# Tuning a nanobody against ClpS

The target is the ATP-dependent Clp protease adapter protein ClpS: MTDKAGDWQEHGPQVEEAPPQVKRPPLFKVIILNDDYTPMDFVVEVLQKFFHMDRARATQVMLHVHTRGEGVCGVFSRDVAETKVNQVNDWSRQHEHPLMCTLKEA

The starting binder is a nanobody (VHH): EVQLVESGGRLVRTGGSLRLSCAASGRTESIYVVGWFRQAPGKEREVVAAIVLSSGVTWHADFVKGRFTISRDNAKNTVYLQMNSLKPEDTAVYYCAASEPKISPRSFGYWGQGTQVTVSS

Computed backbone of the complex, before any changes:
């Protein structure tokens, strides 16, 4: 895996006449959806466990999910976002809750 | 077995202030979240603010941030909505609602009767 990408500032600006630059990979929002069955405390636990939120922040996100129908848990590269989605969904099913986690390109 | 009673709604002028109260009675120890909602004629009910009673953590809708503040007094089993810088578009019936720790089939399981707020120019 390479980590030798050049610094734009050190090499001067690369502008319109340069070859096409490699685009940065897109980022993805990880989103939790509200439902009528998953306990609020479970949502707080999920946010703390998988997204490393402190309790105050996790509670605010949980309230947002409950009141607005969905909430953003974080923004990640595609691979990390997919991993977070799978972790949350697997954990939720393991505890017999229908909580749905998904991703959207940011 | 939880009863919620709103009070404090009245006519106020644009730019004015008003505090709404939501008094809870019955099995109040089972309440986890209290929210304020509003509904204008011909419009859908919308959430204004919410508070977790045990921790005091709050949430406010973007359209009221900086103007409205939810708070609680657990000793009185009462939740407040302080409303400042009122605008005519804030005219609505305001409801308080409460939820237990489990998410119910409805978003909130207990509702008050509502209190009318009217903001005039």
């Amino acid at each position: 895996m390479t980590d030798k990408a050049g610094d734009w500032q050190e090499h001067g600006p690369q502008v319109e006449e340069a070859p096409p630059q490699v685009k940065r990979p897109p980022l993805f929002k990880v989103i939790i959806l509200n439902d009528d069955y998953t306990p609020m405390d479970f949502v707080v636990e999920v946010l703390q466990k998988f997204f490393h939120m402190d309790r105050a922040r996790a509670t605010q996100v949980m309230l947002h999910v409950h009141t607005r129908g969905e909430g953003v848990c974080g923004v990640f590269s595609r691979d990390v976002a997919e991993t977070k989605v799978n972790q949350v969904n697997d954990w939720s099913r393991q505890h017999e809750h229908p909580l749905m986690c998904t991703l959207k390109e940011a | 077995e939880v009863q919620l009673v709103e009070s404090g709604g009245r006519l106020v002028r644009t730019g004015g202030s008003l505090r709404l109260s939501c008094a809870a009675s019955g099995r109040t120890e089972s309440i986890y979240v209290v929210g304020w909602f509003r509904q204008a004629p011909g419009k859908e009910r919308e959430v204004v603010a919410a508070i977790v009673l045990s921790s005091g953590v709050t949430w406010h809708a973007d359209f009221v941030k900086g103007r409205f503040t939810i708070s609680r007094d657990n000793a009185k089993n009462t939740v407040y909505l302080q409303m400042n810088s009122l605008k005519p578009e804030d005219t609505a019936v305001y409801y308080c609602a409460a939820s237990e720790p489990k998410i119910s089939p409805r978003s909130f399981g207990y509702w008050g009767q509502g209190t009318q707020v009217t903001v005039s120019s």

The site on ClpS combines a loop, N34 to P39, with helical residues including M40, V43, T59, Q60 and M62 to R68. At the start, the binder's V33 (CDR1) rests on target M40 and L63, while its V52, V57 and W59 (CDR2) cover the helical surface from target T59 to R68. In CDR3, P101 makes a backbone hydrogen bond with target M40, and F108 lies against target H66. Numbering is sequential along each chain and follows no antibody scheme.

All structures and binding outcomes here are computed, not measured. Each mutant is built on and compared with the incumbent, the best design so far.

## 1. S107Y

The S107Y mutant is predicted to bind about as tightly as the incumbent. Neither serine nor tyrosine keeps a steady contact with ClpS from this CDR3 position, so the ring apparently adds nothing. Serine stays.

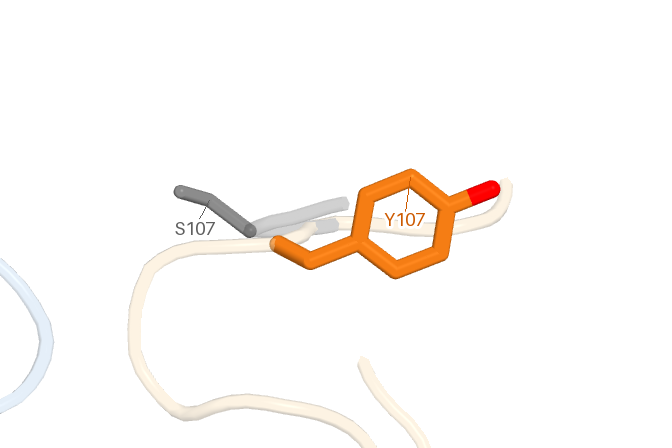
S107Y, with the old binder laid onto the new pose, shows the old side chain in gray and the new in orange; target residues, blue in other close-ups, are too distant to draw. Throughout, dashed lines are the polar contacts of just the one model drawn; the text follows the consensus of the predictions, so the two can differ.

## 2. A50R

With A50R, predicted binding suffers. A50 in CDR2 only grazes target L63 and T67, and the arginine mutant cannot be placed reliably on ClpS. There may be too little room for a long, charged side chain, and alanine is kept.

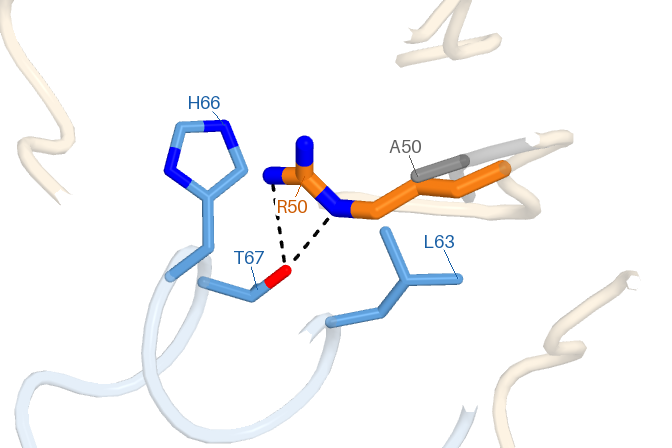
A50R beside target L63, H66 and T67.

## 3. S104N

S104N is probably a neutral change, as modelled. This CDR3 residue trades a faint contact with target D36 for an equally faint one with M40, and the incumbent stands.

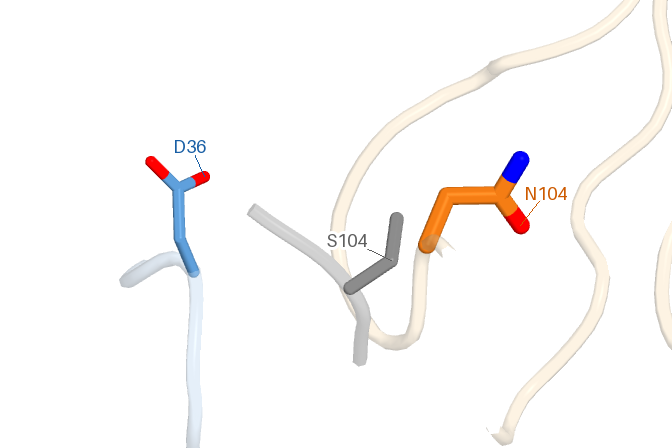
S104N beside target D36.

## 4. P101Y

The P101Y mutant is expected to hold ClpS about as well as the incumbent. The backbone hydrogen bond with target M40 gives way to a hydrogen bond to D41. Loss and gain may cancel, and proline remains.

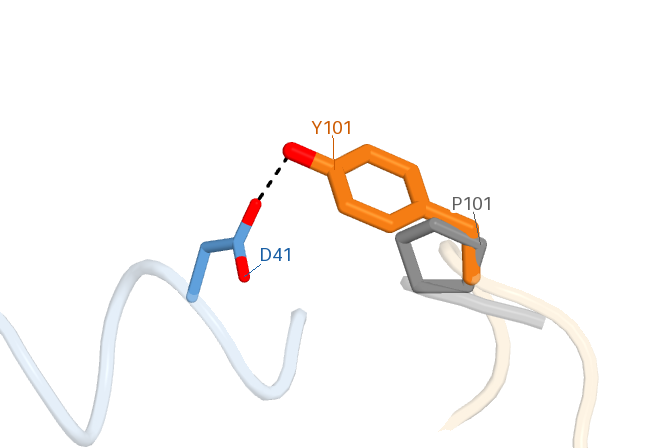
P101Y with target D41.

## 5. V33I+V57T+T58A

For V33I+V57T+T58A, computed binding weakens, so none is kept. In the incumbent, V33 packs against target M40 and L63, V57 meets target T59 and Q60, and T58 makes little contact. Isoleucine might crowd the first patch, or threonine's hydroxyl suit the second poorly, but the mutant's pose is uncertain and no mutation is isolated.

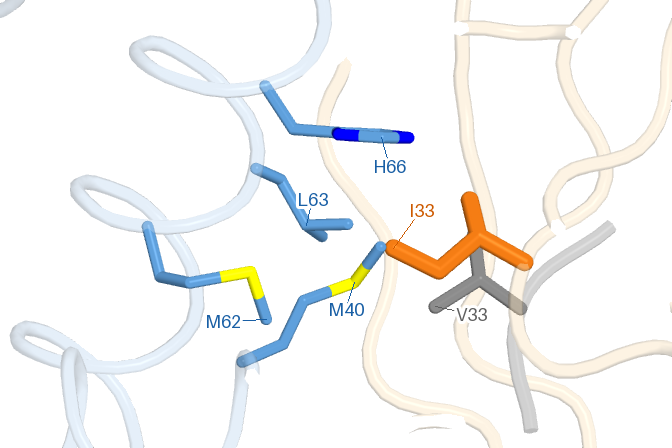
V33I among target M40, M62, L63 and H66.

## 6. S99F

S99F probably makes a far worse binder, by prediction, and is dropped. The small CDR3 serine just reaches target M40 and H66, whereas the mutant has no dependable docking position. A phenyl ring plausibly overfills the gap.

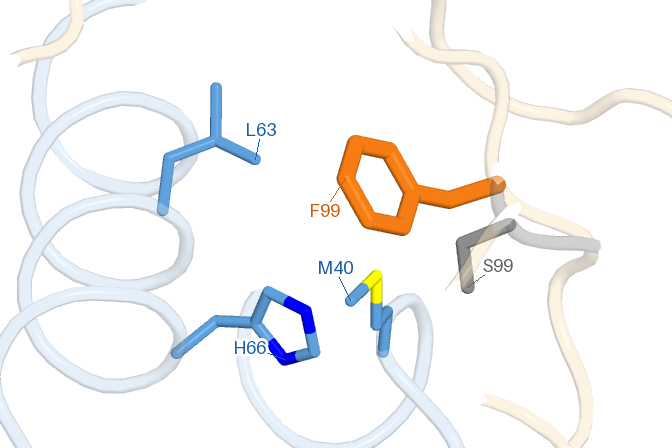
S99F near target M40, L63 and H66.

## 7. K102L+S107P+F108R

The K102L+S107P+F108R mutant is predicted to bind far less tightly than the incumbent, which stays. Of these CDR3 residues, K102 brushes target P39, S107 has no steady partner, and only F108 packs, against target H66. The new contacts are unresolved; losing that ring or constraining the loop with proline could each be costly.

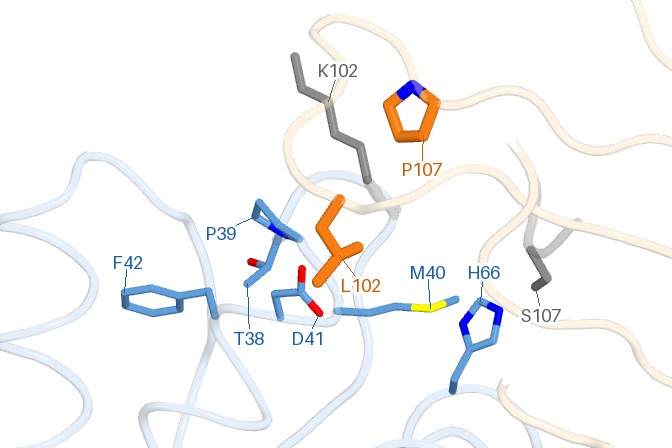
K102L and S107P, with the mutant laid onto the earlier design's pose, near target T38 to F42 and H66.

## 8. I103Y

With I103Y, modelled binding declines. I103 in CDR3 lightly touches target D36 and M40, and no convincing arrangement emerges with tyrosine. The longer, polar-tipped side chain may fit poorly, so isoleucine is retained.

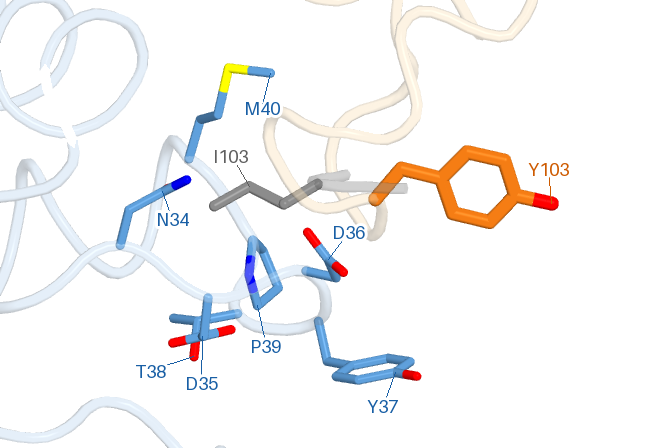
I103Y along target N34 to M40.

## 9. V33M+V52S+K102A

V33M+V52S+K102A is computed to be a much poorer binder and is set aside. Both original valines press on target L63, with V33 also on M40 and V52 on T59, while K102 hardly meets target P39. Disturbing this hydrophobic patch is a plausible cause, though there is no trustworthy pose to confirm it.

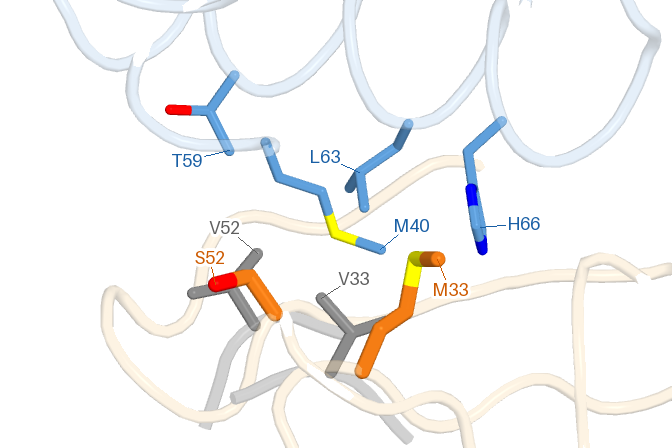
V33M and V52S around target M40, T59, L63 and H66.

## 10. V33M+V52E+S99F

The V33M+V52E+S99F mutant is expected to bind far more weakly than the incumbent and is discarded. Its placement is again uncertain. Glutamate brings a charge to where valine meets target L63, but S99F is very damaging alone and could suffice to explain the result.

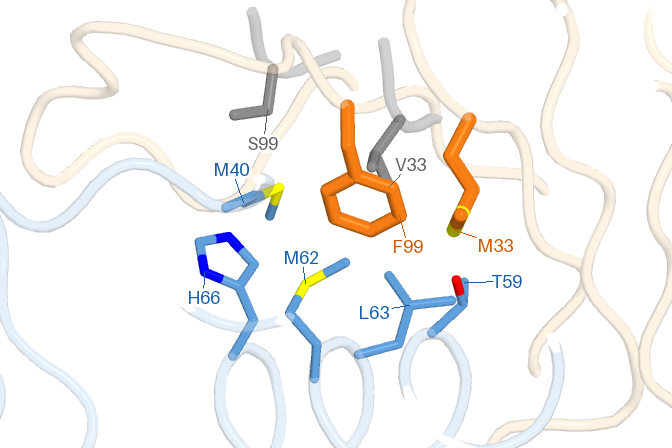
V33M and S99F near target M40, T59, M62, L63 and H66.

## 11. V52W

With V52W, predicted binding falls sharply. Valine fits against target T59 and L63, while tryptophan leaves the complex poorly defined. Its double ring is presumably too bulky here, and the incumbent holds.

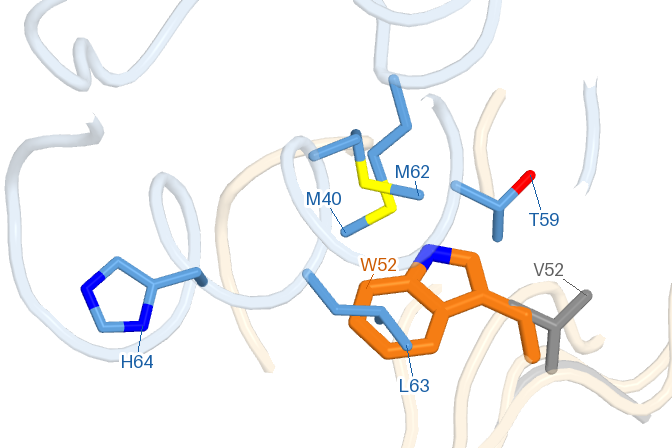
V52W, with the mutant laid onto the earlier design's pose, near target M40, T59 and M62 to H64.

## 12. S104G

S104G probably makes a far better binder, as modelled, and becomes the incumbent. Serine only skims target D36, whereas glycine's backbone hydrogen-bonds to target H66. Next door, binder I103 gains packing against target N34 and V43 and a backbone-to-backbone hydrogen bond with T38.

Glycine has no side chain and can adopt backbone angles that strain other residues. Since asparagine here is neutral, the likely explanation is that the extra room or freedom lets CDR3 settle into the site.

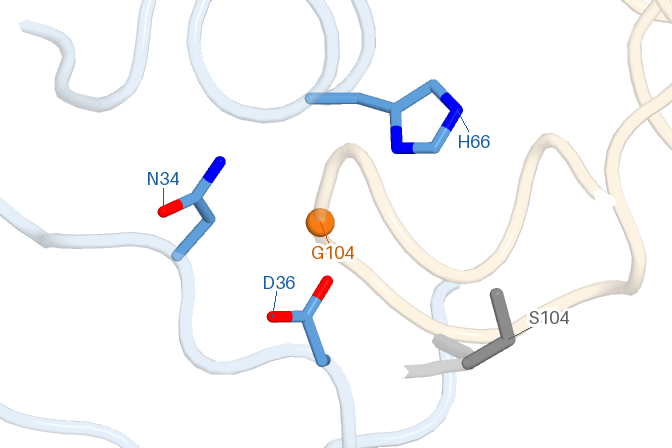
S104G, with the old binder laid onto the new pose, beside target N34, D36 and H66.

## 13. F108W

The F108W mutant is predicted to bind more tightly than the incumbent and is carried forward with S104G. Tryptophan preserves the packing against target H66 and adds a hydrogen bond to it. An indole offers both an aromatic face and an NH donor, which seems to suit histidine.

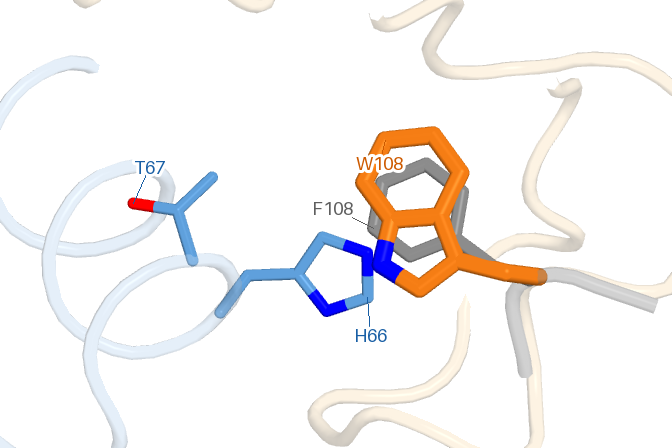
F108W with target H66 and T67.

## 14. T58N

For T58N, computed binding is essentially unaffected. Threonine in CDR2 has marginal contact with target Q60 and L63, and asparagine makes a backbone hydrogen bond to Q60. The contacts do not explain why this brings no gain. Threonine stays.

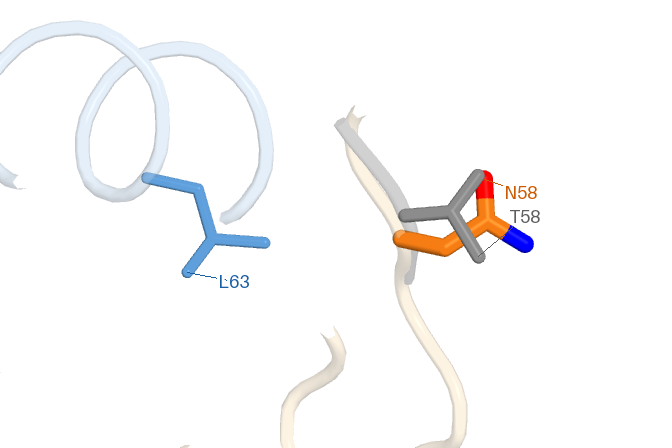
T58N near target L63.

## 15. Y32A+V52G+P101V

Y32A+V52G+P101V is probably neutral, by prediction, and is not adopted. Alanine in CDR1 gives up tyrosine's packing on target M40 and hydrogen bond to D41, and glycine loses the packing on target T59 and L63. V101 keeps the backbone bond with target M40. Meanwhile, binder S99 gains packing on target H66, and K102 hydrogen-bonds to the backbone of target Y37, perhaps offsetting the losses.

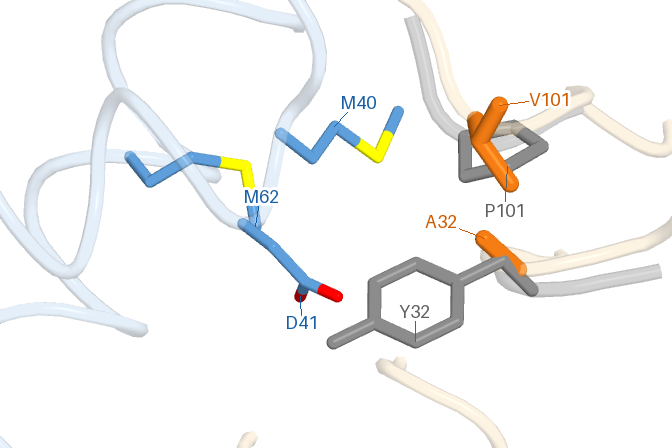
P101V and Y32A with target M40, D41 and M62.

## 16. V57I+K102L+W108F

The V57I+K102L+W108F mutant is expected to bind less tightly than the incumbent and is dropped. Binder position 57 keeps target T59 but exchanges Q60 for A56. K102's packing against target Y37 becomes a scatter of light leucine contacts, and F108 lacks tryptophan's hydrogen bond to target H66. Undoing F108W is the likeliest cause, as that mutation helps on its own.

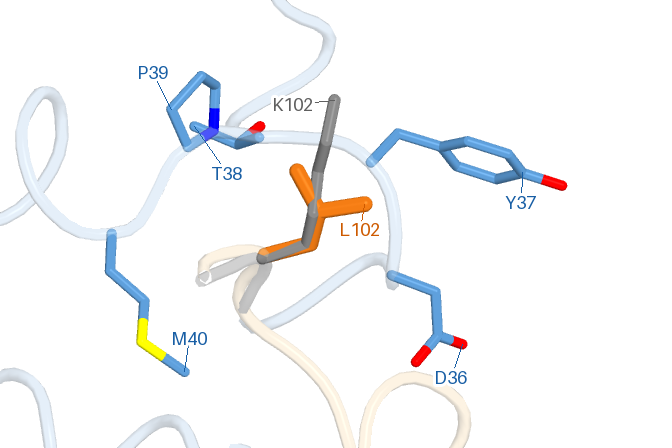
K102L along target D36 to M40.

## 17. W59Q+E100L+S107Y

With W59Q+E100L+S107Y, modelled binding suffers, and the incumbent remains. Binder W59 spans target L63, H64, T67 and R68 and hydrogen-bonds to H64; glutamine packs only against L63 and bonds to T67. Position 100 in CDR3 still just grazes target M40, while Y107 gains packing and a hydrogen bond at target D36.

Elsewhere, binder K102 shifts from target Y37 to T38 and P39, and binder Y32 and I103 lose hydrogen bonds to target D41 and D35, respectively. Losing the broad tryptophan surface may outweigh the gains, but W59Q is not tested alone.

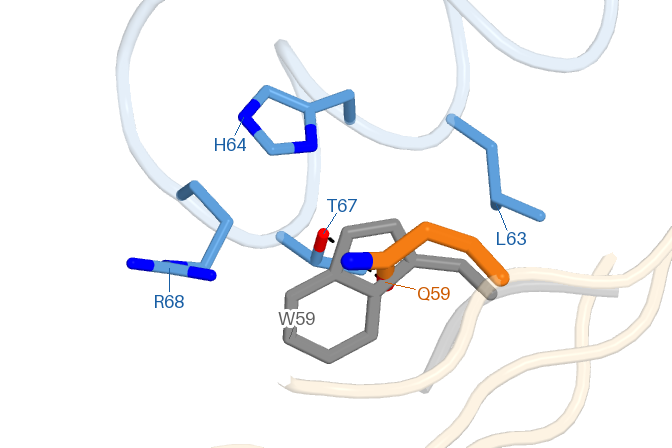
W59Q against target L63, H64, T67 and R68.

## 18. V52L+E100G+K102L

V52L+E100G+K102L probably makes a better binder, as computed, and all three are kept. L102 packs against target D36, Y37 and P39, where lysine packs only against Y37. L52 retains target T59 but not L63, and G100, like glutamate, scarcely meets target M40. Binder Y32 loses its contacts with target M40 and D41, and W108 its hydrogen bond to target H66.

Glycine may help seat L102, since K102L also appears in two poorer mutants that retain E100. Those carry other changes, however, so the credit belongs to the combination.

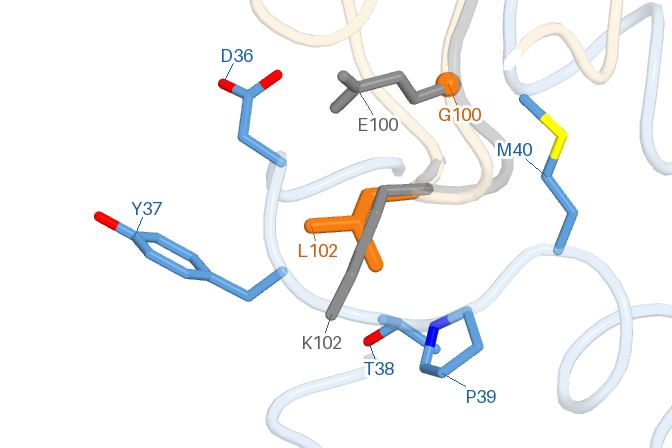
K102L and E100G along target D36 to M40.

## What ClpS wants from a binder

The best design carries V52L+E100G+K102L+S104G+F108W and is predicted to bind far better than the start: EVQLVESGGRLVRTGGSLRLSCAASGRTESIYVVGWFRQAPGKEREVVAAILLSSGVTWHADFVKGRFTISRDNAKNTVYLQMNSLKPEDTAVYYCAASGPLIGPRSWGYWGQGTQVTVSS

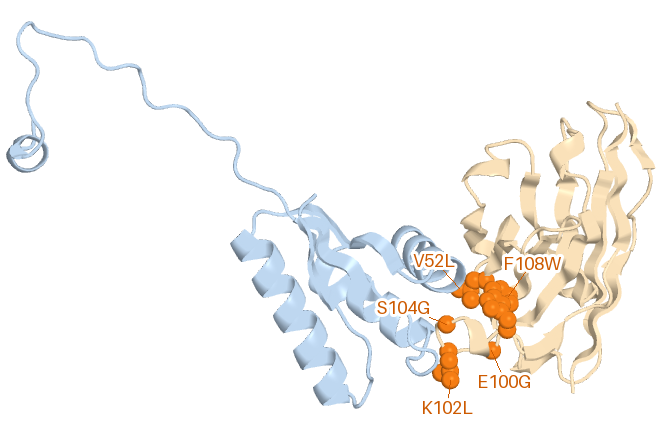
The final complex, with the target pale blue, the binder pale orange and side chains that differ from the start as orange spheres.

The predictions favor a CDR3 that lies closely along the target loop, with glycine at binder position 104 as the clearest single gain. Beside it, aliphatic I103 packs against target N34, T38, V43, M62, V65 and H66 and pairs its backbone with those of D35, D36 and T38. Leucine at 102, in company with G100 and L52, adds loop packing, and proline or valine at 101 supplies a backbone bond to target M40. Target H66 takes hydrogen bonds from binder S99 and G104 and favors an aromatic partner at 108, tryptophan over phenylalanine.

On the helical surface, the favored design keeps modest hydrophobic side chains at binder positions 33, 52 and 57 and framework position 47, with a broad tryptophan at 59. The predictions argue against arginine at 50, tryptophan at 52, phenylalanine at 99 and tyrosine at 103: even where a residue makes little contact, there may be no room for a larger one.